A phenylalanine on a helix, with small hydrophobic residues and acidic side chains around it, marks the site on this target, a bacterial polymerase nucleotidyl transferase domain-containing protein.

Target sequence: MVKKKVIKIIKEFVGAVKKEGIRVDKVILYGSYAKGKEREDSDIDVAIISKDFGKDTVEEGEKLFVIAGDVNPRIEPLPISFNSYKKDLWVPLIYEIRKKGVELLV

Starting antibody Fv: VH: QVQLVQSGAEVKKPGASVKVSCKGSGYISYASFIHWVRQAPGQRLEWIGEIYPYGGKTKYNQKFKGRVTLTVDISASTAYMELSSLRSEDTAVYYCARLRSGGRFDIWGQGTLVTVSS VL: DVVMTQSPLSLPVTPGEPASISCRSSQSLTGRFGRFYFNWYLQKPGQSPQLLIYGVSNRASGVPDRFSGSGSGTDFTLKISRVEAEDVGVYYCMQGHNGIRTFGQGTKVEIK

Modelled complex:
């Protein structure tokens, strides 16, 4: 079960991402917070799935890292293209996100 | 636990290439950028470039563009830095480091000494 | 590229006394939402660099509260309220504002 405080932090981050003009198709919490094994100082691992991602992953990732740092530096964002999210289950990280992540309604 | 473990020291002649490895723990380390930084003896830290393990895209310090190649082998959980056309001024300790939100390097490899001498 | 200039470059200290290190950037490091992409690292003798301070003033996990960072714009300061023997090493500032990272020259802190 994801704590309300964590959901509020993630919603604030997603709002900032949208304000930068990035479409947000899905928001998926993964890692320790998705498993309920987090400590108070644990990273908040958040995948942002967007049709706007997939052109330049370095630039896209750096942009999310900047936004996360401005909102809450415990957020560790991951930009995933919508296409990769749907098709790349062979990638272990995508598999974890799709099969073991907690999707947040935004 | 997350660790970055680098390959051992190298001795090279001018004009050769060197390839340094940096092994990350688990697939979670793939979600973070891997950066490469070097330090010549008695000199400051110097950023070389970055690679995003998911997607394999890179950005390089212009000083090294054309001589440096960063790669990642996802199945081996390993990032690589290859520096070609070596010269004596490339003698340095080469580090890999993990980037975190806010632009911080929280985990560094132990360093790899590359010595370039005739 | 953004040039980072540290002073002093050498800082001999007596244990128990305060120490202060300055870092100046060639251009403003202000990011979005008023945040600064500015960090301090310590490289102890024979070791890899370790993160001390990120975002100007946030202590990294496990960093003692005798370390504090401050600054804005182009001028930044690291303070050690009471230097201990374990604090010897070279301190580096770093900026990463536009994805390109540059480091200061380093400040060697040593016990006199």
């Amino acid at each position: 079960m994801v704590k309300k405080k964590v959901i509020k932090i993630i919603k604030e981050f997603v709002g900032a991402v949208k304000k930068e003009g990035i479409r947000v198709d899905k928001v998926i919490l993964y890692g320790s917070y998705a498993k309920g094994k987090e400590r108070e100082d644990s990273d908040i691992d958040v995948a942002i799935i967007s049709k706007d991602f997939g052109k330049d992953t370095v630039e896209e990732g750096e942009k999310l890292f900047v936004i996360a740092g401005d909102v809450n530096p415990r957020i560790e964002p991951l930009p995933i293209s919508f296409n990769s999210y749907k098709k790349d289950l062979w990638v272990p990280l995508i598999y974890e996100i799709r099969k073991k992540g907690v999707e947040l309604l935004v | 636990q997350v660790q970055l473990v680098q390959s051992g020291a190298e001795v090279k002649k001018p004009g050769a290439s060197v390839k340094v490895s940096c092994k990350g723990s688990g697939y979670i380390s793939y979600a973070s950028f891997i950066h490469w930084v070097r330090q010549a003896p008695g000199q400051r830290l110097e950023w070389i470039g970055e690679i995003y393990p998911y997607g394999g895209k890179t950005k390089y310090n212009q000083k090294f563009k054309g001589r440096v190649t960063l790669t990642v082998d996802i199945s081996a959980s390993t990032a690589y830095m290859e520096l070609s056309s070596l010269r004596s001024e490339d003698t340095a300790v080469y580090y890999c480091a993990r980037l975190r939100s806010g632009g911080r390097f929280d985990i560094w490899g132990q360093g790899t000494l590359v010595t370039v001498s005739s | 590229d953004v040039v980072m200039t540290q002073s002093p470059l050498s800082l001999p200290v007596t244990p128990g006394e305060p120490a202060s290190i300055s870092c100046r950037s060639s251009q403003s490091l202000t990011g979005r939402f008023g945040r600064f992409y500015f960090n301090w690292y310590l490289q102890k003798p024979g070791q890899s660099p370790q993160l001390l301070i990120y975002g100007v003033s946030n202590r990294a996990s496990g960093v003692p509260d005798r370390f504090s960072g401050s600054g804005s714009g182009t001028d930044f300061t690291l303070k050690i309220s009471r230097v201990e023997a374990e604090d010897v090493g070279v301190y580096y500032c770093m900026q990463g504002h536009n994805g390109i990272r540059t480091f200061g020259q380093g400040t060697k802190v040593e016990i006199k």

All structures and effects here come from a prediction model, not from measurement, and real binding may differ. Numbering is sequential along each chain. Each step modifies the parent, the best design so far.

## Step 1: CDR-H3

Heavy-chain R100K and G102T replace an arginine salt-bridged to target D43 and E76 and a glycine grazing target F65 and G69. The pair makes predicted binding far worse and is dropped.

Lysine keeps both bridges and threonine still grazes F65, so the contacts do not explain the loss. The loop may need glycine's flexibility or arginine's broader charged group.

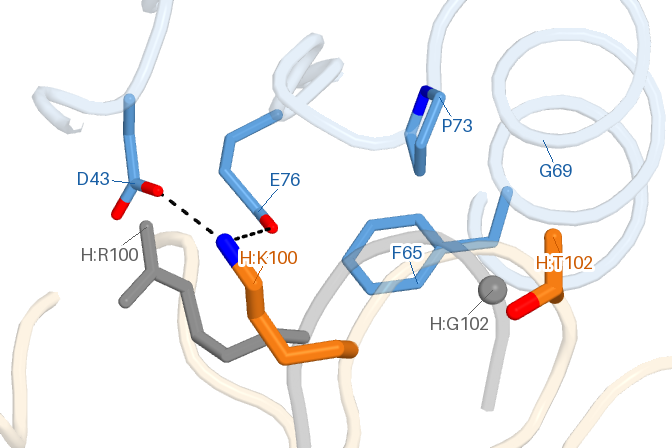
Heavy-chain R100K and G102T near target D43, F65 and E76, with old side chains gray, new ones orange and target residues blue. Only one of the repeated predictions is pictured each time, with dashes for its possible hydrogen bonds; the discussion ignores those that don't recur across predictions.

## Step 2: CDR-H3 and CDR-L1

Heavy-chain S101P replaces a serine that lies against target A68 and P73 and hydrogen-bonds to E76 and the I75 backbone. Light-chain F36Y changes a residue without stable target contact. With both in place, the binder is predicted to bind more tightly and becomes the parent.

Proline gives up the hydrogen bonds and nestles against target F65, A68 and P73, while the tyrosine stays off the interface. Heavy-chain R100 loses its bridge to target E76, but heavy-chain A31 reaches that residue and heavy-chain R98 pairs with target D43. Proline plausibly suits this nonpolar patch and stiffens the loop, though its effect is not isolated.

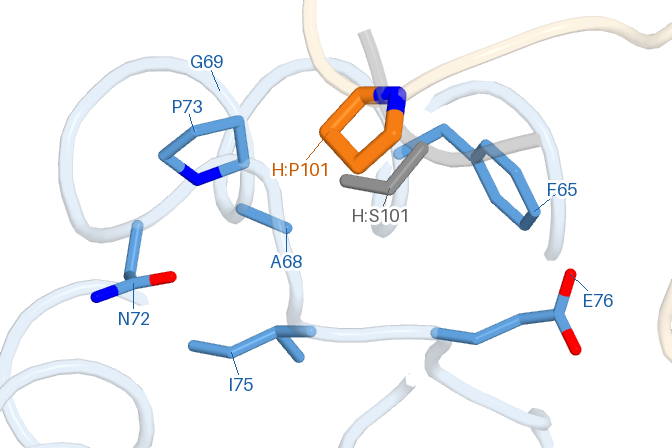
Heavy-chain S101P beside target F65, A68 and P73.

## Step 3: CDR-H3 and CDR-L1

Heavy-chain F105L alters a residue off the interface, and light-chain F33Y alters a ring that in this parent lies across target E59, E62, K63 and V66. Following these substitutions, modelled binding is impaired, and the parent stands.

Of those partners the tyrosine keeps only V66, and light-chain R32 loses its bridge to target E62. Either the added hydroxyl or altered packing within the antibody could be responsible.

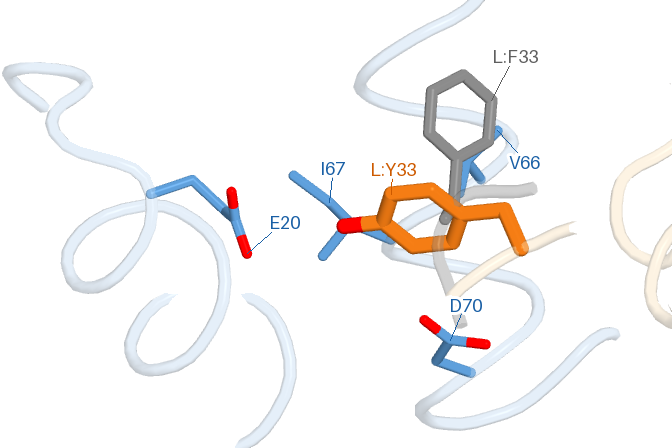
Light-chain F33Y near target V66 and D70, with the parent overlaid on the new pose.

## Step 4: CDR-H3 and CDR-L1

Heavy-chain P101S removes the proline from target F65, A68 and P73, while light-chain F33Y again changes the ring on target E59, E62, K63 and V66. The pair worsens expected binding and is not kept.

Serine regains its bond to the target I75 backbone, and the tyrosine moves to target E20. The recovered polar contact seems not to repay the lost packing.

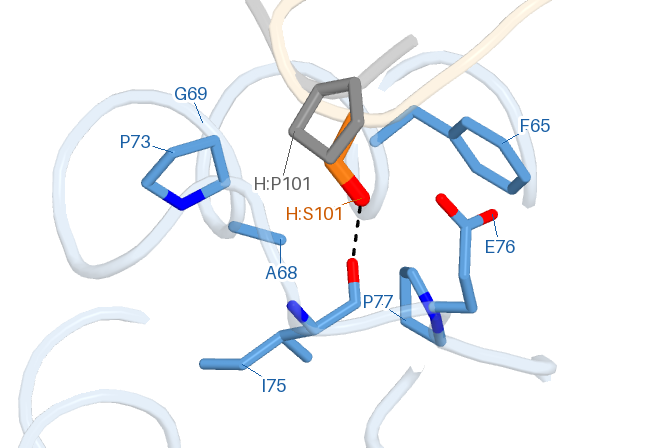
Heavy-chain P101S beside target F65, P73 and I75.

## Step 5: CDR-H1 and CDR-H3

Heavy-chain A31R and P101M replace an alanine touching target E76 and L78 and the proline on target F65, A68 and P73. With both in place, predicted binding is far weaker, and the parent stays.

The model cannot place this variant reliably, so its contacts are unknown. One or both long side chains may crowd spaces suited to compact ones.

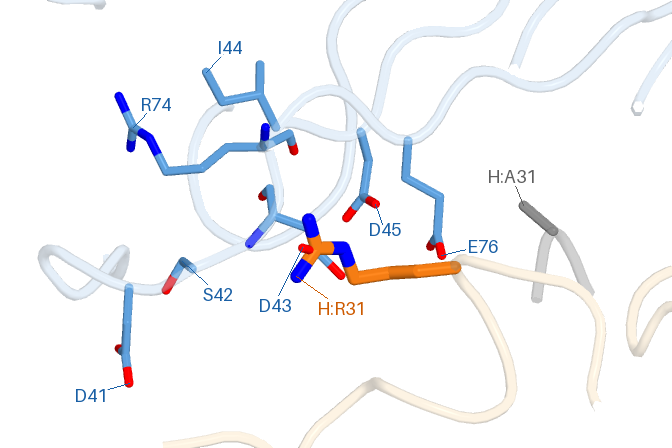
Heavy-chain A31R overlaid on the parent's pose, near target D43 and E76.

## Step 6: CDR-H2 and CDR-L1

Heavy-chain Y52F changes a ring resting on target T57, V58, G61 and P79. Light-chain R35K replaces an arginine that bridges target E20 and D70 and touches V66. Following these substitutions, computed binding is about the same, and the parent is retained.

The phenylalanine sits on target L78 and P79, and the lysine finds no lasting partner. New packing of heavy-chain Y54 on target I94 may help offset the lost bridges.

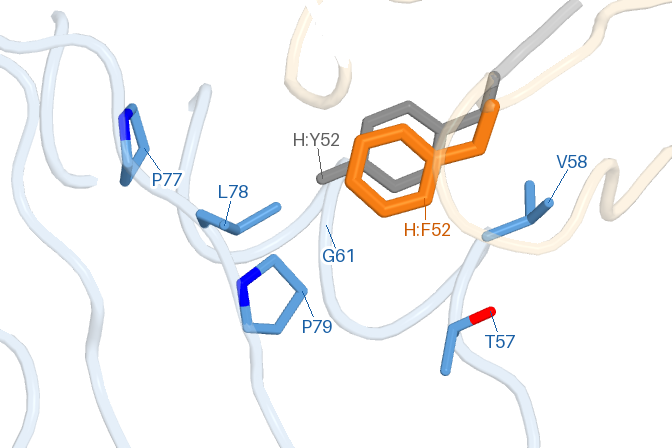
Heavy-chain Y52F among target T57, V58, L78 and P79.

## Step 7: CDR-L1 and CDR-L2

Light-chain R35A removes the arginine bridging target E20 and D70, and light-chain V56I enlarges a residue outside the interface. Together they make predicted binding worse and are discarded.

Neither new residue engages the target. Light-chain R32 switches to target D70 from E59 and E62, suggesting that one arginine cannot cover both acidic patches.

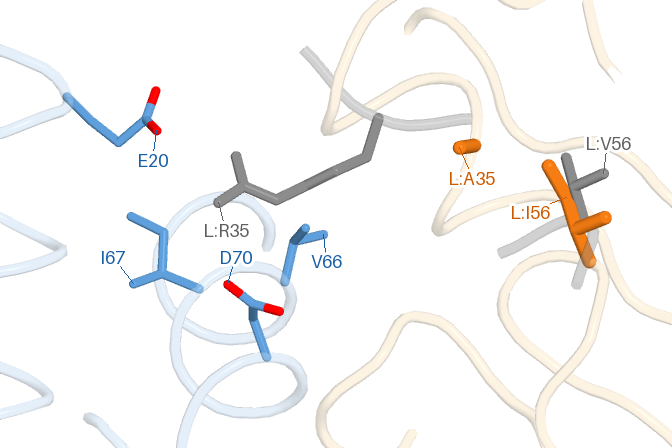
Light-chain R35A and V56I with target E20, V66 and D70.

## Step 8: CDR-L1

Light-chain F33K and R35K replace the ring on target E59, E62, K63 and V66 and the arginine paired with target E20 and D70. With both lysines present, the binder is expected to hold more loosely, so the parent remains.

Neither lysine settles on the target, and light-chain R32 loses its bridges to target E59 and E62. Positive charge alone appears insufficient here.

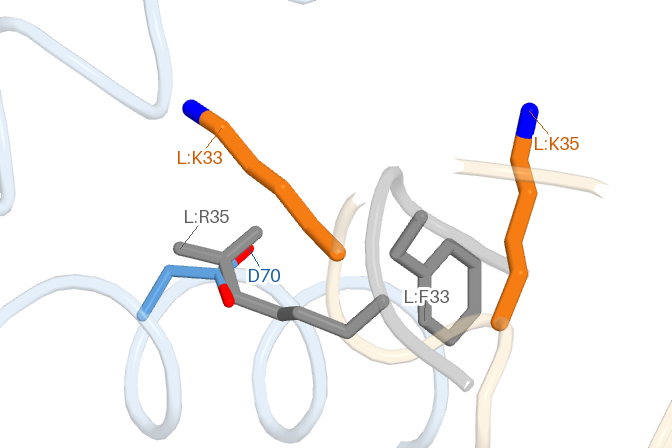
Light-chain F33K and R35K near target D70, with the parent overlaid on the new pose.

## Step 9: CDR-H3

Heavy-chain L99A and P101S change residues that both press against target F65. Following these substitutions, modelled binding is severely impaired, and neither is kept.

Alanine no longer reaches the target. Serine still touches F65 and bonds through its backbone to target E76. Thinner hydrophobic cover over F65 is a likely cost.

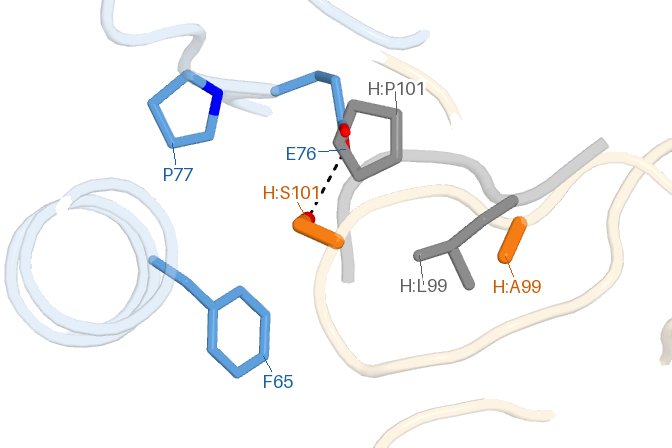
Heavy-chain L99A and P101S near target F65 and E76, with the parent overlaid on the new pose.

## Step 10: CDR-H3 and CDR-L1

Heavy-chain P101S replaces the proline on target F65, A68 and P73, and light-chain R35G removes the side chain bridging target E20 and D70. The pair weakens predicted binding and is set aside.

The binder shifts on the target, with serine bonding to target I75 and E76 and glycine only brushing D70. Lost nonpolar packing and lost salt bridges may both contribute.

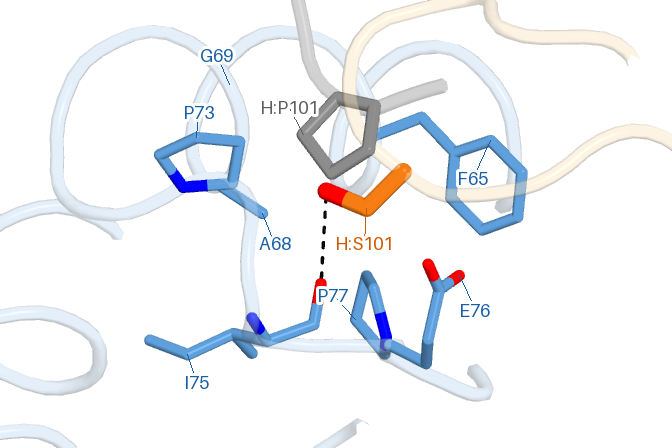
Heavy-chain P101S beside target F65, I75 and E76.

## Step 11: CDR-H1

Heavy-chain S32G and F33T replace a serine grazing target E76 and a ring seated on target V58, G61, E62 and F65. With these in place, expected binding is far looser, and the parent stands.

No dependable arrangement of the complex emerges. Threonine probably cannot fill the space over target G61, and the new glycine may also loosen the loop.

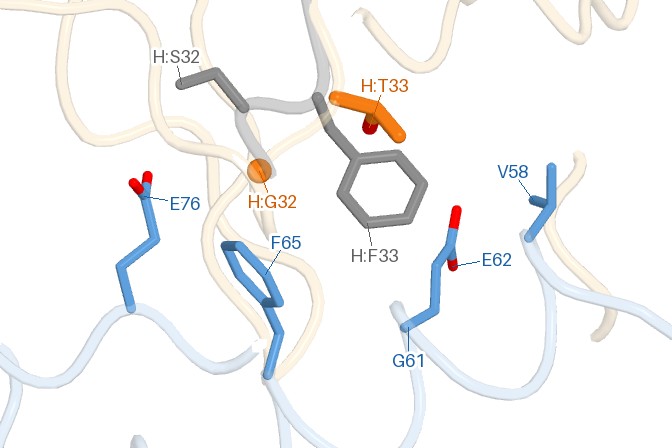
Heavy-chain S32G and F33T overlaid on the parent's pose, near target G61, F65 and E76.

## Step 12: CDR-H1 and CDR-L1

Heavy-chain F33A removes the same ring from target V58, G61, E62 and F65, while light-chain R35N replaces the arginine at target E20 and D70. Following these substitutions, computed binding falls sharply, and both are dropped.

The pose is again uncertain. Other variants lacking this arginine suffer less, which points to the missing ring as the larger cost.

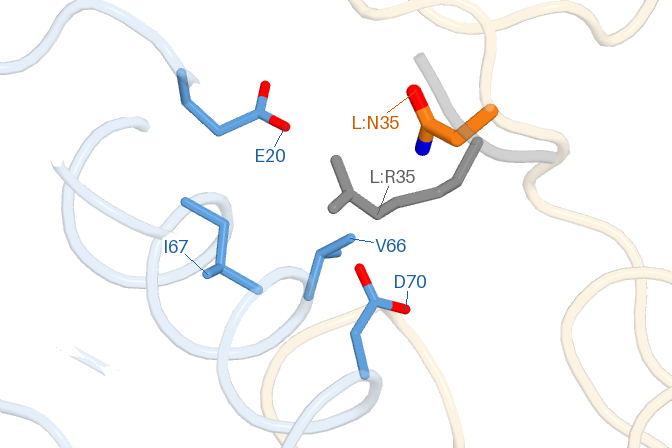
Light-chain R35N overlaid on the parent's pose, near target E20 and D70.

## Step 13: CDR-H2 and CDR-L1

Heavy-chain G55D adds a side chain where glycine has no lasting contact, and light-chain F33Y changes the ring on target E59, E62, K63 and V66. The pair improves predicted binding, and this variant becomes the parent.

Aspartate touches and hydrogen-bonds to target T57. Tyrosine bonds to target E59 and rests on K63, while heavy-chain L99 gains contact with target E62. Since light-chain F33Y also appears in two poorer variants, the aspartate may drive the gain, or the two may cooperate.

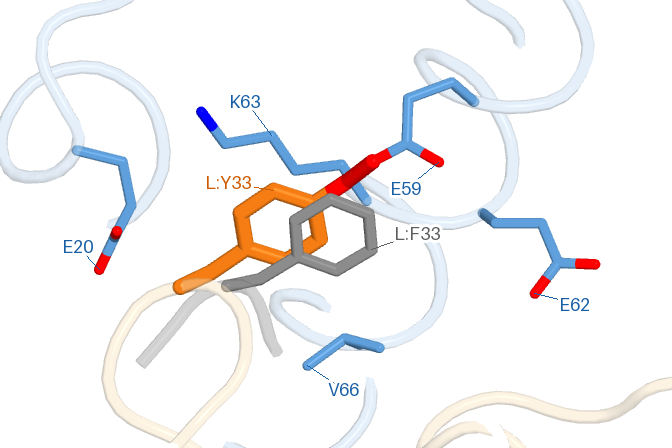
Light-chain F33Y beside target E59, E62, K63 and V66.

## Step 14: CDR-H2 and CDR-L2

Heavy-chain Y52F takes the hydroxyl from the ring on target T57, V58, G61 and P79, and light-chain V56T changes a noncontacting residue. With both present, the binder is predicted to bind more loosely, so neither is kept.

The ring trades target G61 for L78. Light-chain R32 leaves target E59 and E62 for E20, and light-chain Y33 loses its bond to E59. Heavy-chain Y52F is tolerated in step 6, so the cost may depend on the parent or the accompanying substitution.

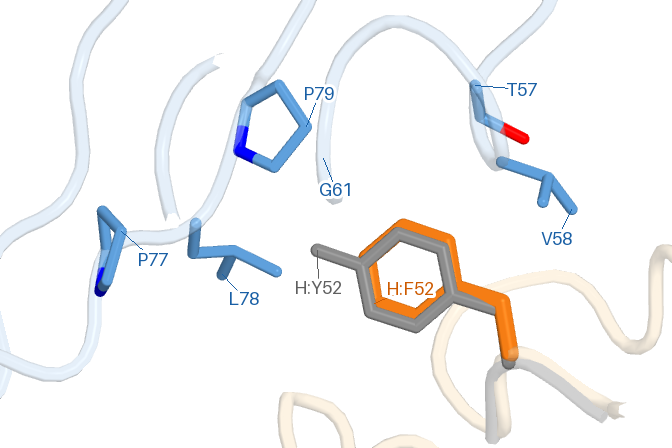
Heavy-chain Y52F among target T57, G61, L78 and P79.

## Step 15: CDR-H2

Heavy-chain D55L and K57V replace the aspartate bonded to target T57 and a lysine skimming target T57 and V58. Following these substitutions, modelled binding is impaired, and the parent is retained.

Valine lies against both target residues, but leucine scarcely reaches T57. The added packing seems not to make up for the lost hydrogen bond.

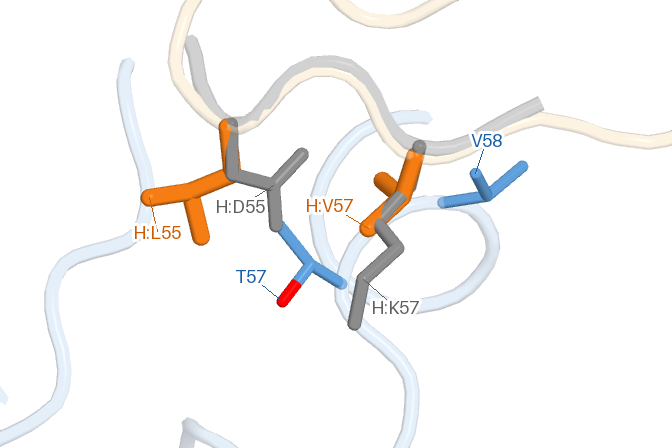
Heavy-chain D55L and K57V beside target T57 and V58.

## The best design

The step 13 design is best overall, carrying heavy-chain G55D and S101P with light-chain F33Y and F36Y. It is predicted to bind far better than the start, with a confidently modelled interface.

Final sequence: VH: QVQLVQSGAEVKKPGASVKVSCKGSGYISYASFIHWVRQAPGQRLEWIGEIYPYDGKTKYNQKFKGRVTLTVDISASTAYMELSSLRSEDTAVYYCARLRPGGRFDIWGQGTLVTVSS VL: DVVMTQSPLSLPVTPGEPASISCRSSQSLTGRYGRYYFNWYLQKPGQSPQLLIYGVSNRASGVPDRFSGSGSGTDFTLKISRVEAEDVGVYYCMQGHNGIRTFGQGTKVEIK

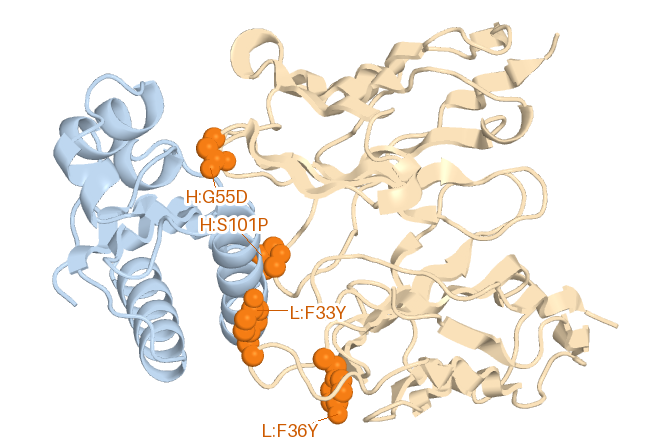
The final complex, with the target pale blue, the binder pale orange and side chains that differ from the start as orange spheres.

## What this target wants

The predictions favor a hydrophobic center around target F65, built from the heavy chain: an aromatic ring at 33, leucine at 99 and proline at 101. Nearby on that chain, they favor small residues at 31 and 102, arginine at 100 facing target D43, tyrosine at 52, and a short hydrogen-bond acceptor at 55 for target T57.

On the light chain, they favor arginines at 32 and 35, facing target E59/E62 and E20/D70 respectively, with an aromatic residue at 33 between them.

They disfavor shrinking the central hydrophobic side chains, lengthening the compact ones, and trading packing for extra polar contacts or bare positive charge. Because every step pairs two substitutions, these preferences for single positions remain inferences.